Client: Which surface of flavodoxin does my minibinder cover? Here are the sequences.

Target: MNRIGIVFYSRSGTGRVVADRLAELTRWPVHEVRDAAPRIGLYGDLRCIVDSVFKRKPAFRYAGPSLDSYDHVVLITPVWLRSLAAPMRAFLDTERPLLPAYSVICVMSGYGGFRAVDDIATVTGARPRSILLLKQYDVLAGESDAALCRFKRQILTAGQASDWADPVLPAVD

Starting binder: MSLEDELRELINNGKDEAARAAAKALLEAFIYGELFDILPEPPPNPEEYYKKVARLALEVFKKEDEQ

Predicted starting complex, target first:
């Protein structure tokens, strides 16, 4: 597992903080999935709700390399209504033929993050190798580094049979 | 009729499966306070704002159900 890339989507900036922190700890390259049209104000919030509940795949922009140039990809996404954020859904639907083994970090403000992981697995057709759920408050307070370090170690030891023995979402966050 | 009651009405009696599923997802998010995941920086009156956005979403769901 020699080449690892980080791909993130962030609407409010929290996912960017996570991506930057992980890159600082790992030196793994970071790439952004962006909305094609901004999600601003009342109608932006409405679009997020509508896209989420209908499992829509909105237009997105991605200028990073083909995902198959990596041996492993770390996906970072906010959780919207117990599902992955719609721009990441669209991205993964498009890129799934090229997606290698991957891990995921979900950023959430509430309590419903584990359903998003199942949703991601449905879209990609494979379960992630490692899973981390982070609360927005902890990220913005600078209190996520220990979890990110543990997540880094899990990825670097990926391929051990026990890494996937318990897909239950972490109790720590 | 409350937002919750209108969502339950669409869940139970809607004709379009996607519209019913959308209403269920929104009702669950509203009951469990999970709209905060989408609206991380709410305005000073967040309850009023959340209800406003949710009612607009409900109108979208009703239109989908009518098609």
């Amino acid at each position: 597992m020699n080449r690892i890339g980080i791909v993130f989507y962030s609407r409010s900036g929290t996912g960017r903080v996570v991506a930057d922190r992980l890159a600082e700890l790992t030196r793994w390259p970071v790439h952004e999935v962006r909305d094609a049209a901004p999600r601003i104000g009342l109608y932006g919030d409405l679009r997020c709700i509508v896209d989420s509940v209908f499992k829509r795949k909105p237009a997105f922009r991605y200028a990073g390399p083909s995902l198959d140039s990596y041996d492993h990809v770390v996906l970072i996404t906010p959780v919207w209504l117990r599902s992955l954020a719609a721009p990441m859904r669209a991205f993964l639907d498009t890129e799934r033929p090229l997606l290698p083994a991957y891990s995921v970090i979900c950023v959430m403000s509430g309590y419903g993050g584990f359903r998003a992981v199942d949703d991601i697995a449905t879209v990609t057709g494979a379960r992630p190798r490692s899973i981390l759920l982070l609360k927005q408050y902890d990220v913005l307070a600078g209190e996520s580094d220990a979890a990110l370090c543990r997540f880094k170690r899990q990825i670097l030891t990926a391929g051990q049979a026990s890494d996937w023995a318990d897909p239950v979402l972490p109790a720590v966050d | 009729m409350s937002l919750e009651d209108e969502l339950r009405e669409l869940i139970n009696n809607g004709k379009d499966e996607a519209a019913r599923a959308a209403a269920k997802a929104l009702l669950e998010a509203f009951i469990y306070g999970e709209l905060f995941d989408i609206l991380p920086e709410p305005p000073p009156n967040p309850e009023e704002y959340y209800k406003k956005v949710a009612r607009l979403a409900l109108e979208v769901f009703k239109k989908e159900d009518e098609q």

Consultant: It covers a largely hydrophobic helical stretch of the target, including L42, L46, I49, V50, V53 and F54, along with nearby W80 and L81. The target also presents charged R11, D45, R56, R82 and R115, and a loop from S109 to Y111. All structures and outcomes here are computed predictions, with no experimental confirmation.

Client: Each change is to the binder, and each mutant is compared with the baseline, the best design so far. D37, in helix 3, hydrogen-bonds to the backbone of target S109 and G110. Does D37→S impair binding?

Consultant: No, predicted binding is left intact. Serine bonds to the backbone of target L81 instead, and binder E28 gains a salt bridge to target R115. The trade seems even, and a tie leaves the baseline unchanged.

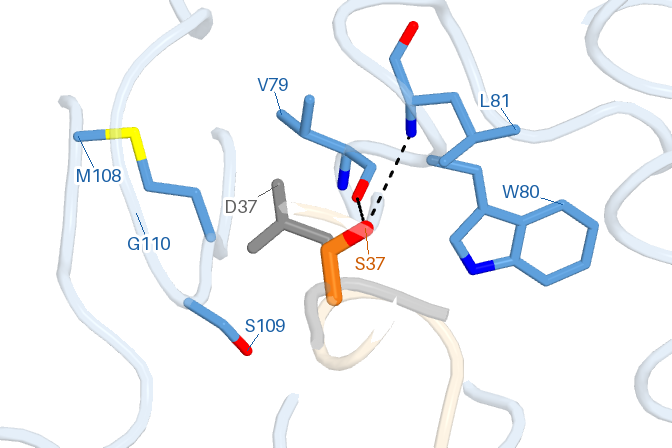
D37→S, with the old side chain gray, the new one orange, and target residues including L81, S109 and G110 blue. Throughout, dashed lines are the polar contacts of just the one model drawn; the text follows the consensus of the predictions, so the two can differ.

Client: E34 forms a salt bridge with target R82. In helix 4, L56 rests on target L42 and L46, and A57 grazes target L46 and I49. Is E34→K with L56→R and A57→S bad news?

Consultant: Yes, very bad news for predicted binding. No reliable bound arrangement emerges. Putting a charge against the target's leucines is a plausible cause, though the changes aren't separated.

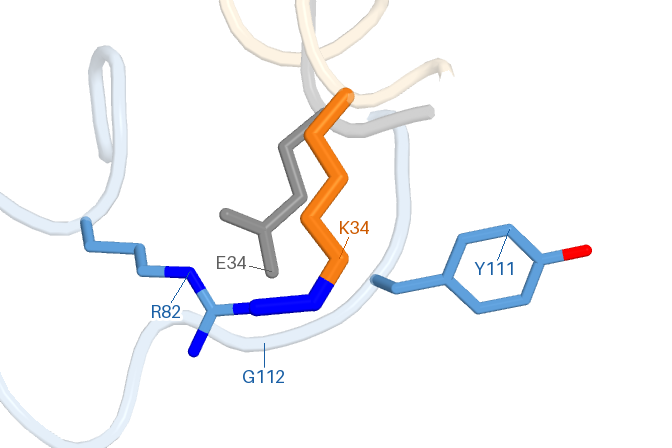
E34→K beside target R82, Y111 and G112.

Client: In helix 2, A18 contacts target F54 and A19 skims it. Binder V53, in helix 4, meets target L42, D45 and I49. Do A18→M, A19→G and V53→L make a stronger binder or a weaker one?

Consultant: A much weaker one, as modelled. The leucine reaches target L46 in place of I49, and binder A22 and A25 lose their target contacts. Added bulk may displace helix 2, or glycine may loosen it.

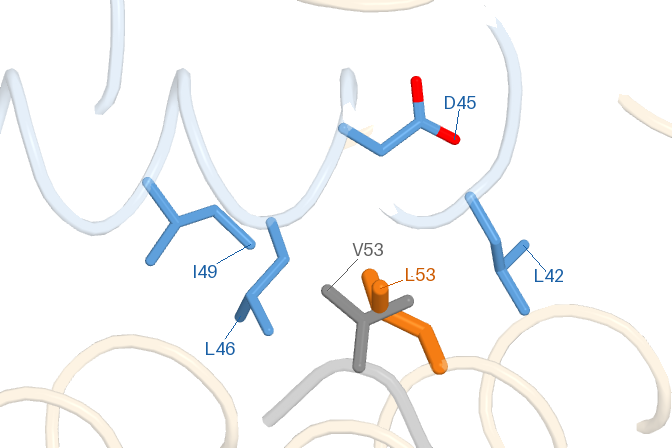
Binder V53→L among target L42, D45, L46 and I49.

Client: I38, in helix 3, nestles against target C48, I49, W80 and L81, its backbone bonded to target R11. Does I38→V impair binding when joined by E34→D at the salt bridge and D37→S at the loop contact?

Consultant: No, computed binding holds. Valine keeps the same partners, D34 still pairs with target R82, and S37 bonds to target L81's backbone. The shorter side chains apparently suffice, but the baseline stays.

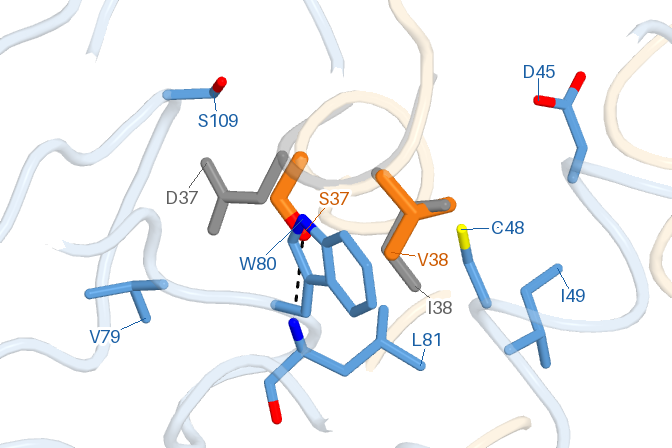
I38→V and D37→S with target C48, I49, W80, L81 and S109.

Client: L26, in helix 2, brushes target I49 and V53, and L35 leans on target I49. E64, in helix 4, touches target F54 and pairs with target R56. Are L26→F, L35→H and E64→G bad news?

Consultant: Yes, predicted binding falls. F26 lies more fully against target I49 and V53, but H35 and G64 make no lasting contact. Those losses probably outweigh the added packing.

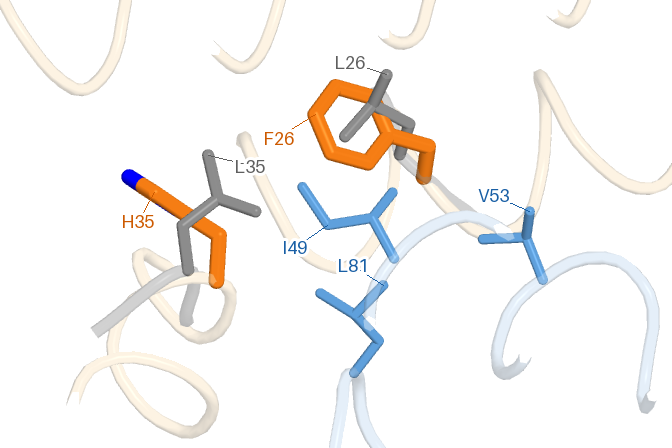
L26→F and L35→H near target I49, V53 and L81.

Client: Given that light contact with target I49 and V53, does L26→K alone give a stronger binder or a weaker one?

Consultant: A far weaker one is predicted, with no dependable placement on the target. Lysine probably carries charge into a greasy environment, and may also upset the binder's own fold.

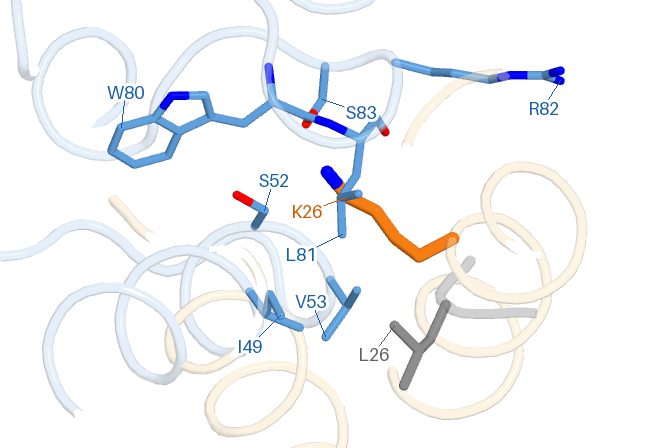
L26→K, laid onto the earlier design's pose, near target I49, S52, V53 and L81.

Client: F61, in helix 4, lies against target V53 and F54. Does F61→I impair binding?

Consultant: No, it improves predicted binding and enters the baseline. Isoleucine keeps only target F54, and binder V53 loses target L42. The contacts don't explain the gain, though a smaller hydrophobic residue may fit more comfortably.

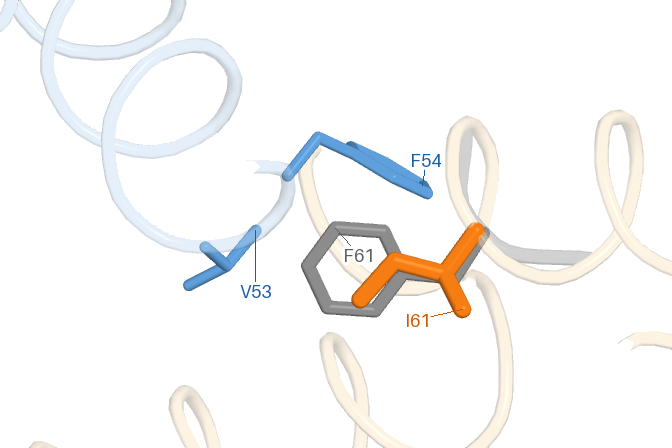
F61→I against target V53 and F54.

Client: In helix 2, A22 sits against target V53 and F54, E28 just reaches target R82 and R115, and Y32 rests on target R82. Are A22→T, E28→R and Y32→T bad news?

Consultant: Yes, the prediction is far worse, and no convincing complex forms. Threonine may crowd a tight spot, and R28 may be repelled by the target's arginines, but neither effect is isolated.

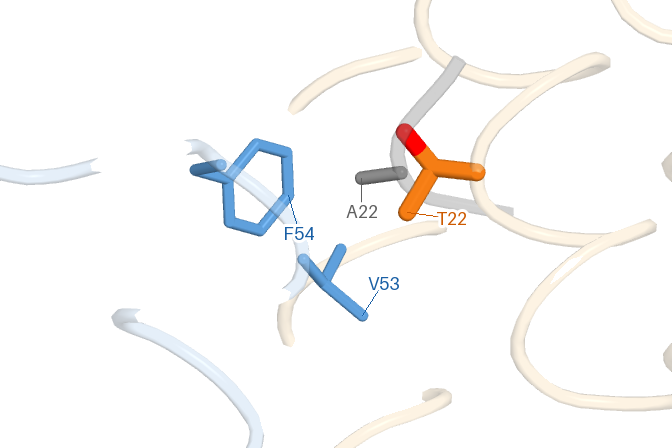
A22→T beside target V53 and F54.

Client: F36, in helix 3, contacts target S109, whose backbone bonds to binder D37. Is the mutant with F36→Q and D37→S stronger or weaker than the baseline?

Consultant: Stronger, by prediction, and both changes are kept. Q36 only grazes target S109, S37 bonds to target L81's backbone, and binder E34 trades its salt bridge for a bond to target Y111's backbone. Since D37→S alone ties on the starting design, the gain may come from glutamine suiting this polar edge, or from the pair together.

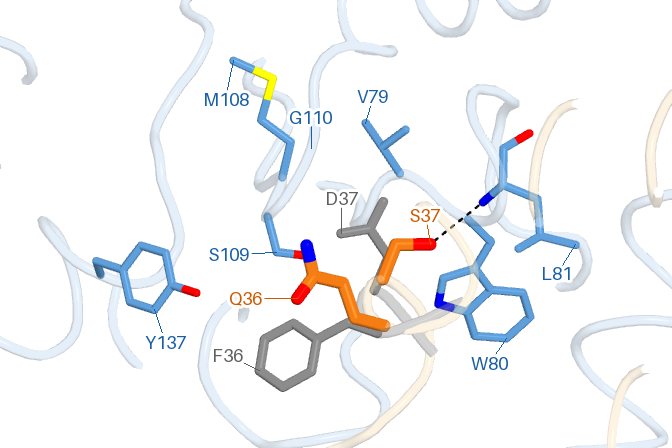
F36→Q and D37→S near target L81, S109 and G110.

Client: I38 now touches target D45, C48, I49 and W80. Does I38→V alone impair binding?

Consultant: No, modelled binding is about the same, so isoleucine stays. Valine exchanges target D45 for L81 and retains the backbone bond to target R11. The extra carbon appears dispensable.

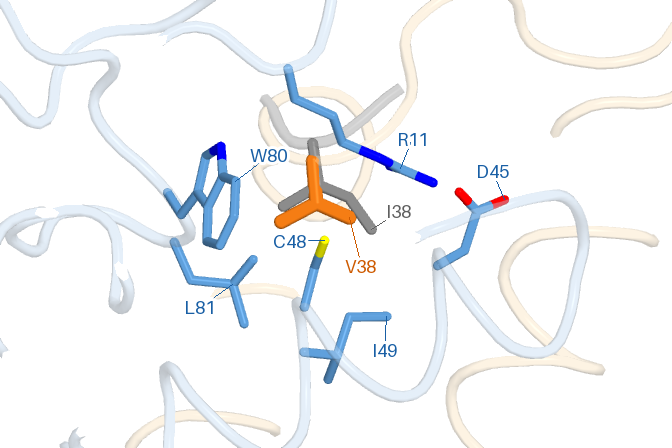
I38→V among target R11, D45, C48, I49, W80 and L81.

Client: E34 lies against target R82 and G110 and bonds to target Y111, while Q36 skims target S109. Are E34→R and Q36→V bad news?

Consultant: Neither good nor bad in the prediction. V36 hardly reaches target S109, and R34 rests on target R82 despite their like charges. That suggests an acid isn't essential at binder position 34.

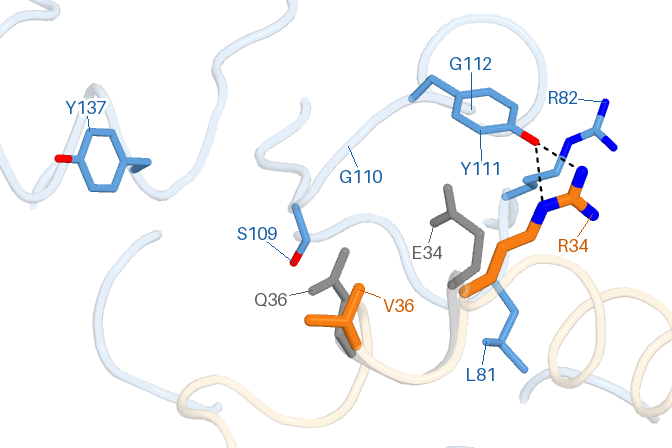
E34→R and Q36→V near target R82, S109 and Y111.

Client: E64 still meets target F54 and R56. Does E64→D make a stronger binder or a weaker one?

Consultant: Neither; it is expected to bind equivalently. Aspartate stays against target F54 but loses the salt bridge, which therefore seems to contribute little.

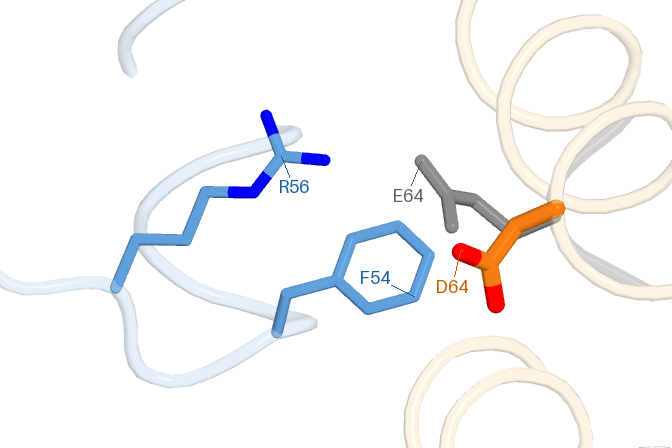
E64→D beside target F54 and R56.

Client: Y32 now only brushes target R82, and L56 covers target L42 and L46. Do Y32→D and L56→I impair binding?

Consultant: No, predicted binding is preserved without improving. D32 forms a salt bridge with target R82, while I56 keeps only target L46. Gain and loss may cancel, or both may be small.

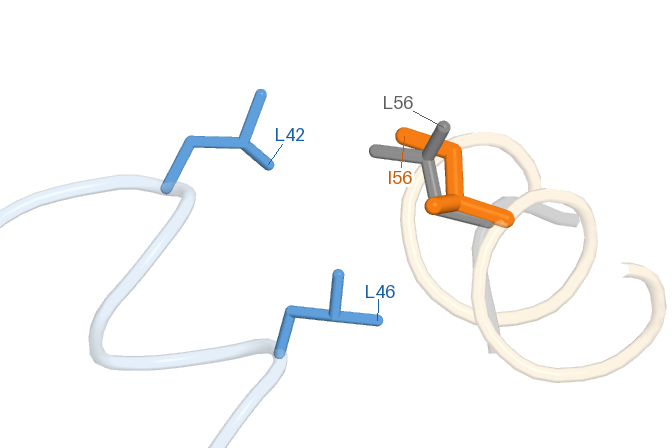
L56→I next to target L42 and L46.

Client: A18 contacts target F54, and E34 meets target R82, G110 and Y111. Are A18→L and E34→D bad news?

Consultant: No, the computed result is a tie. L18 scarcely touches target F54, and D34 pairs with target R82 instead of bonding to the loop. Both positions appear fairly tolerant.

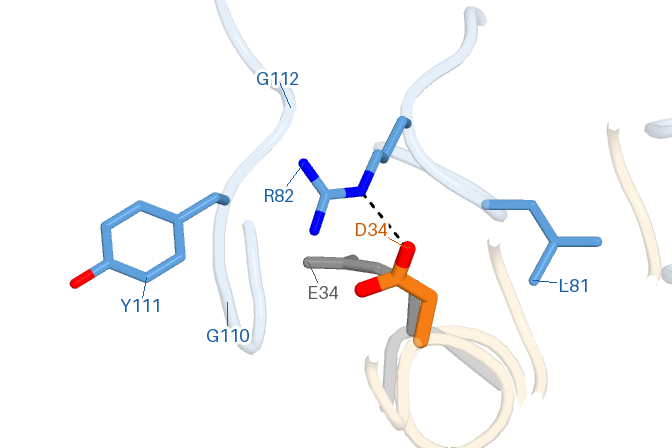
E34→D near target R82, G110 and Y111.

Client: S37 bonds to target L81's backbone, and L56 spans target L42 and L46. Do S37→P and L56→A give a stronger binder or a weaker one?

Consultant: A weaker one, as modelled. Proline cannot donate that hydrogen bond, alanine reaches only target L46, and binder E34 loses its bond to target Y111. Lost bonding, thinner packing or both could be responsible.

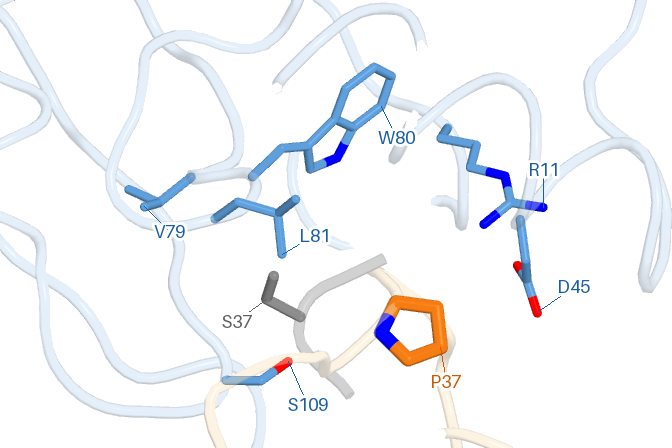
S37→P with target V79, W80, L81 and S109.

Client: A19 grazes target F54, and V60, in helix 4, sits on target V50. Do A19→W and V60→I impair binding?

Consultant: Yes, predicted binding is badly impaired. W19 presses on target F54 and I60 keeps target V50, but binder E64 loses target F54 and binder V53 loses target D45. The extra bulk may wedge the surfaces apart.

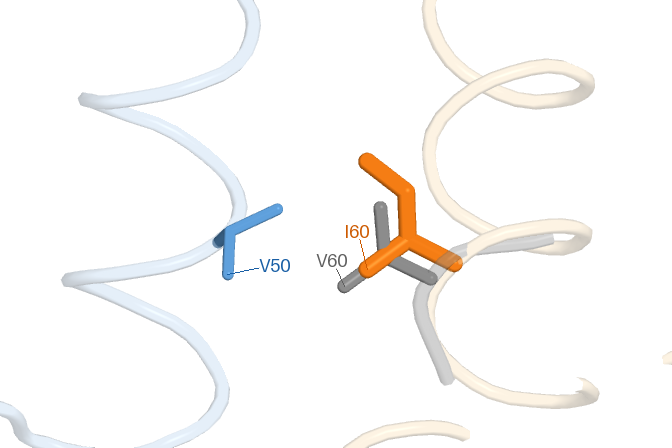
V60→I against target V50.

Client: A22 is tucked against target V53 and F54, and Q36 lightly meets target S109. Are A22→R and Q36→Y bad news?

Consultant: Yes, expected binding drops sharply. Y36 makes a backbone hydrogen bond to target S109, but R22 finds no stable partner and binder A25 loses target V53. Arginine probably cannot fit where alanine does.

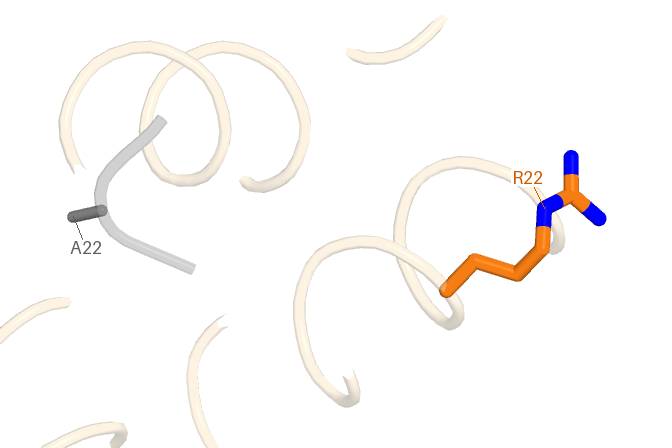
A22→R, with the old binder laid onto the new pose and no target residue close enough to draw.

Client: A25, in helix 2, touches target V53. I38 meets target D45, C48, I49 and W80, and binder V53 meets target D45 and I49. Do A25→R, I38→V and V53→I make a stronger binder or a weaker one?

Consultant: A stronger one is predicted, and all three are kept. R25 bonds to target V53's backbone and lies along target K55 despite the like charge. I53 adds target L42 and L46, V38 keeps its hydrophobic partners, and binder Q36 gains a bond to target S109. As I38→V alone is neutral, the gain likely involves R25, I53 or both.

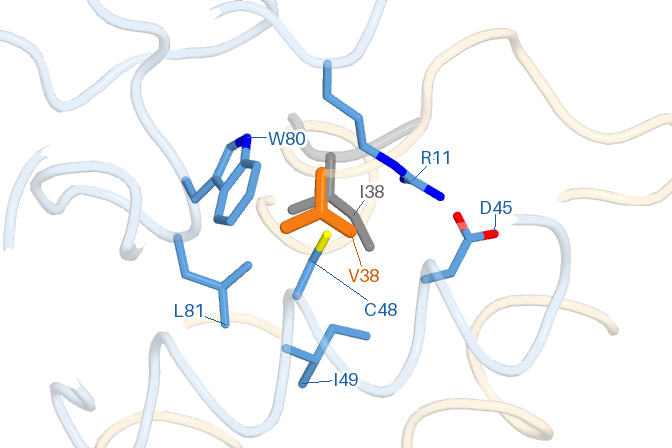
I38→V with target R11, C48, I49 and W80.

Client: Which design is best overall?

Consultant: That mutant, which carries A25→R, F36→Q, D37→S, I38→V, V53→I and F61→I. It is predicted to bind far better than the start, with a confidently modelled interface.

Final binder: MSLEDELRELINNGKDEAARAAAKRLLEAFIYGELQSVLPEPPPNPEEYYKKIARLALEVIKKEDEQ

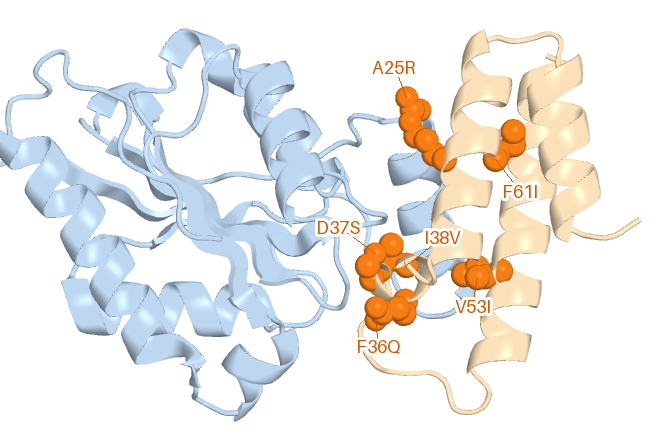
The final complex, with the target pale blue, the binder pale orange and side chains that differ from the start as orange spheres.

Client: What does this target want from a binder?

Consultant: The predictions favor medium-sized hydrophobic side chains along the target's helix, supplied by binder L35, I53, L56, V60 and I61, with isoleucine or valine at 38 beside target W80. On helix 2, they favor alanine at 19 and 22 and leucine at 26, while 25 has room for an arginine reaching the target's backbone. Near the target's loops, they favor polar Q36 and S37 together. Binder position 34 accepts either charge, and the salt bridge from 64 appears optional.

The clearest thing to avoid is lysine at 26. Mutants with several changes also argue, less directly, against bulk at 19 or 22, arginine or alanine at 56, and proline at 37. Even among hydrophobic residues shape may matter, since isoleucine at binder 53 accompanies a predicted gain and leucine a large loss.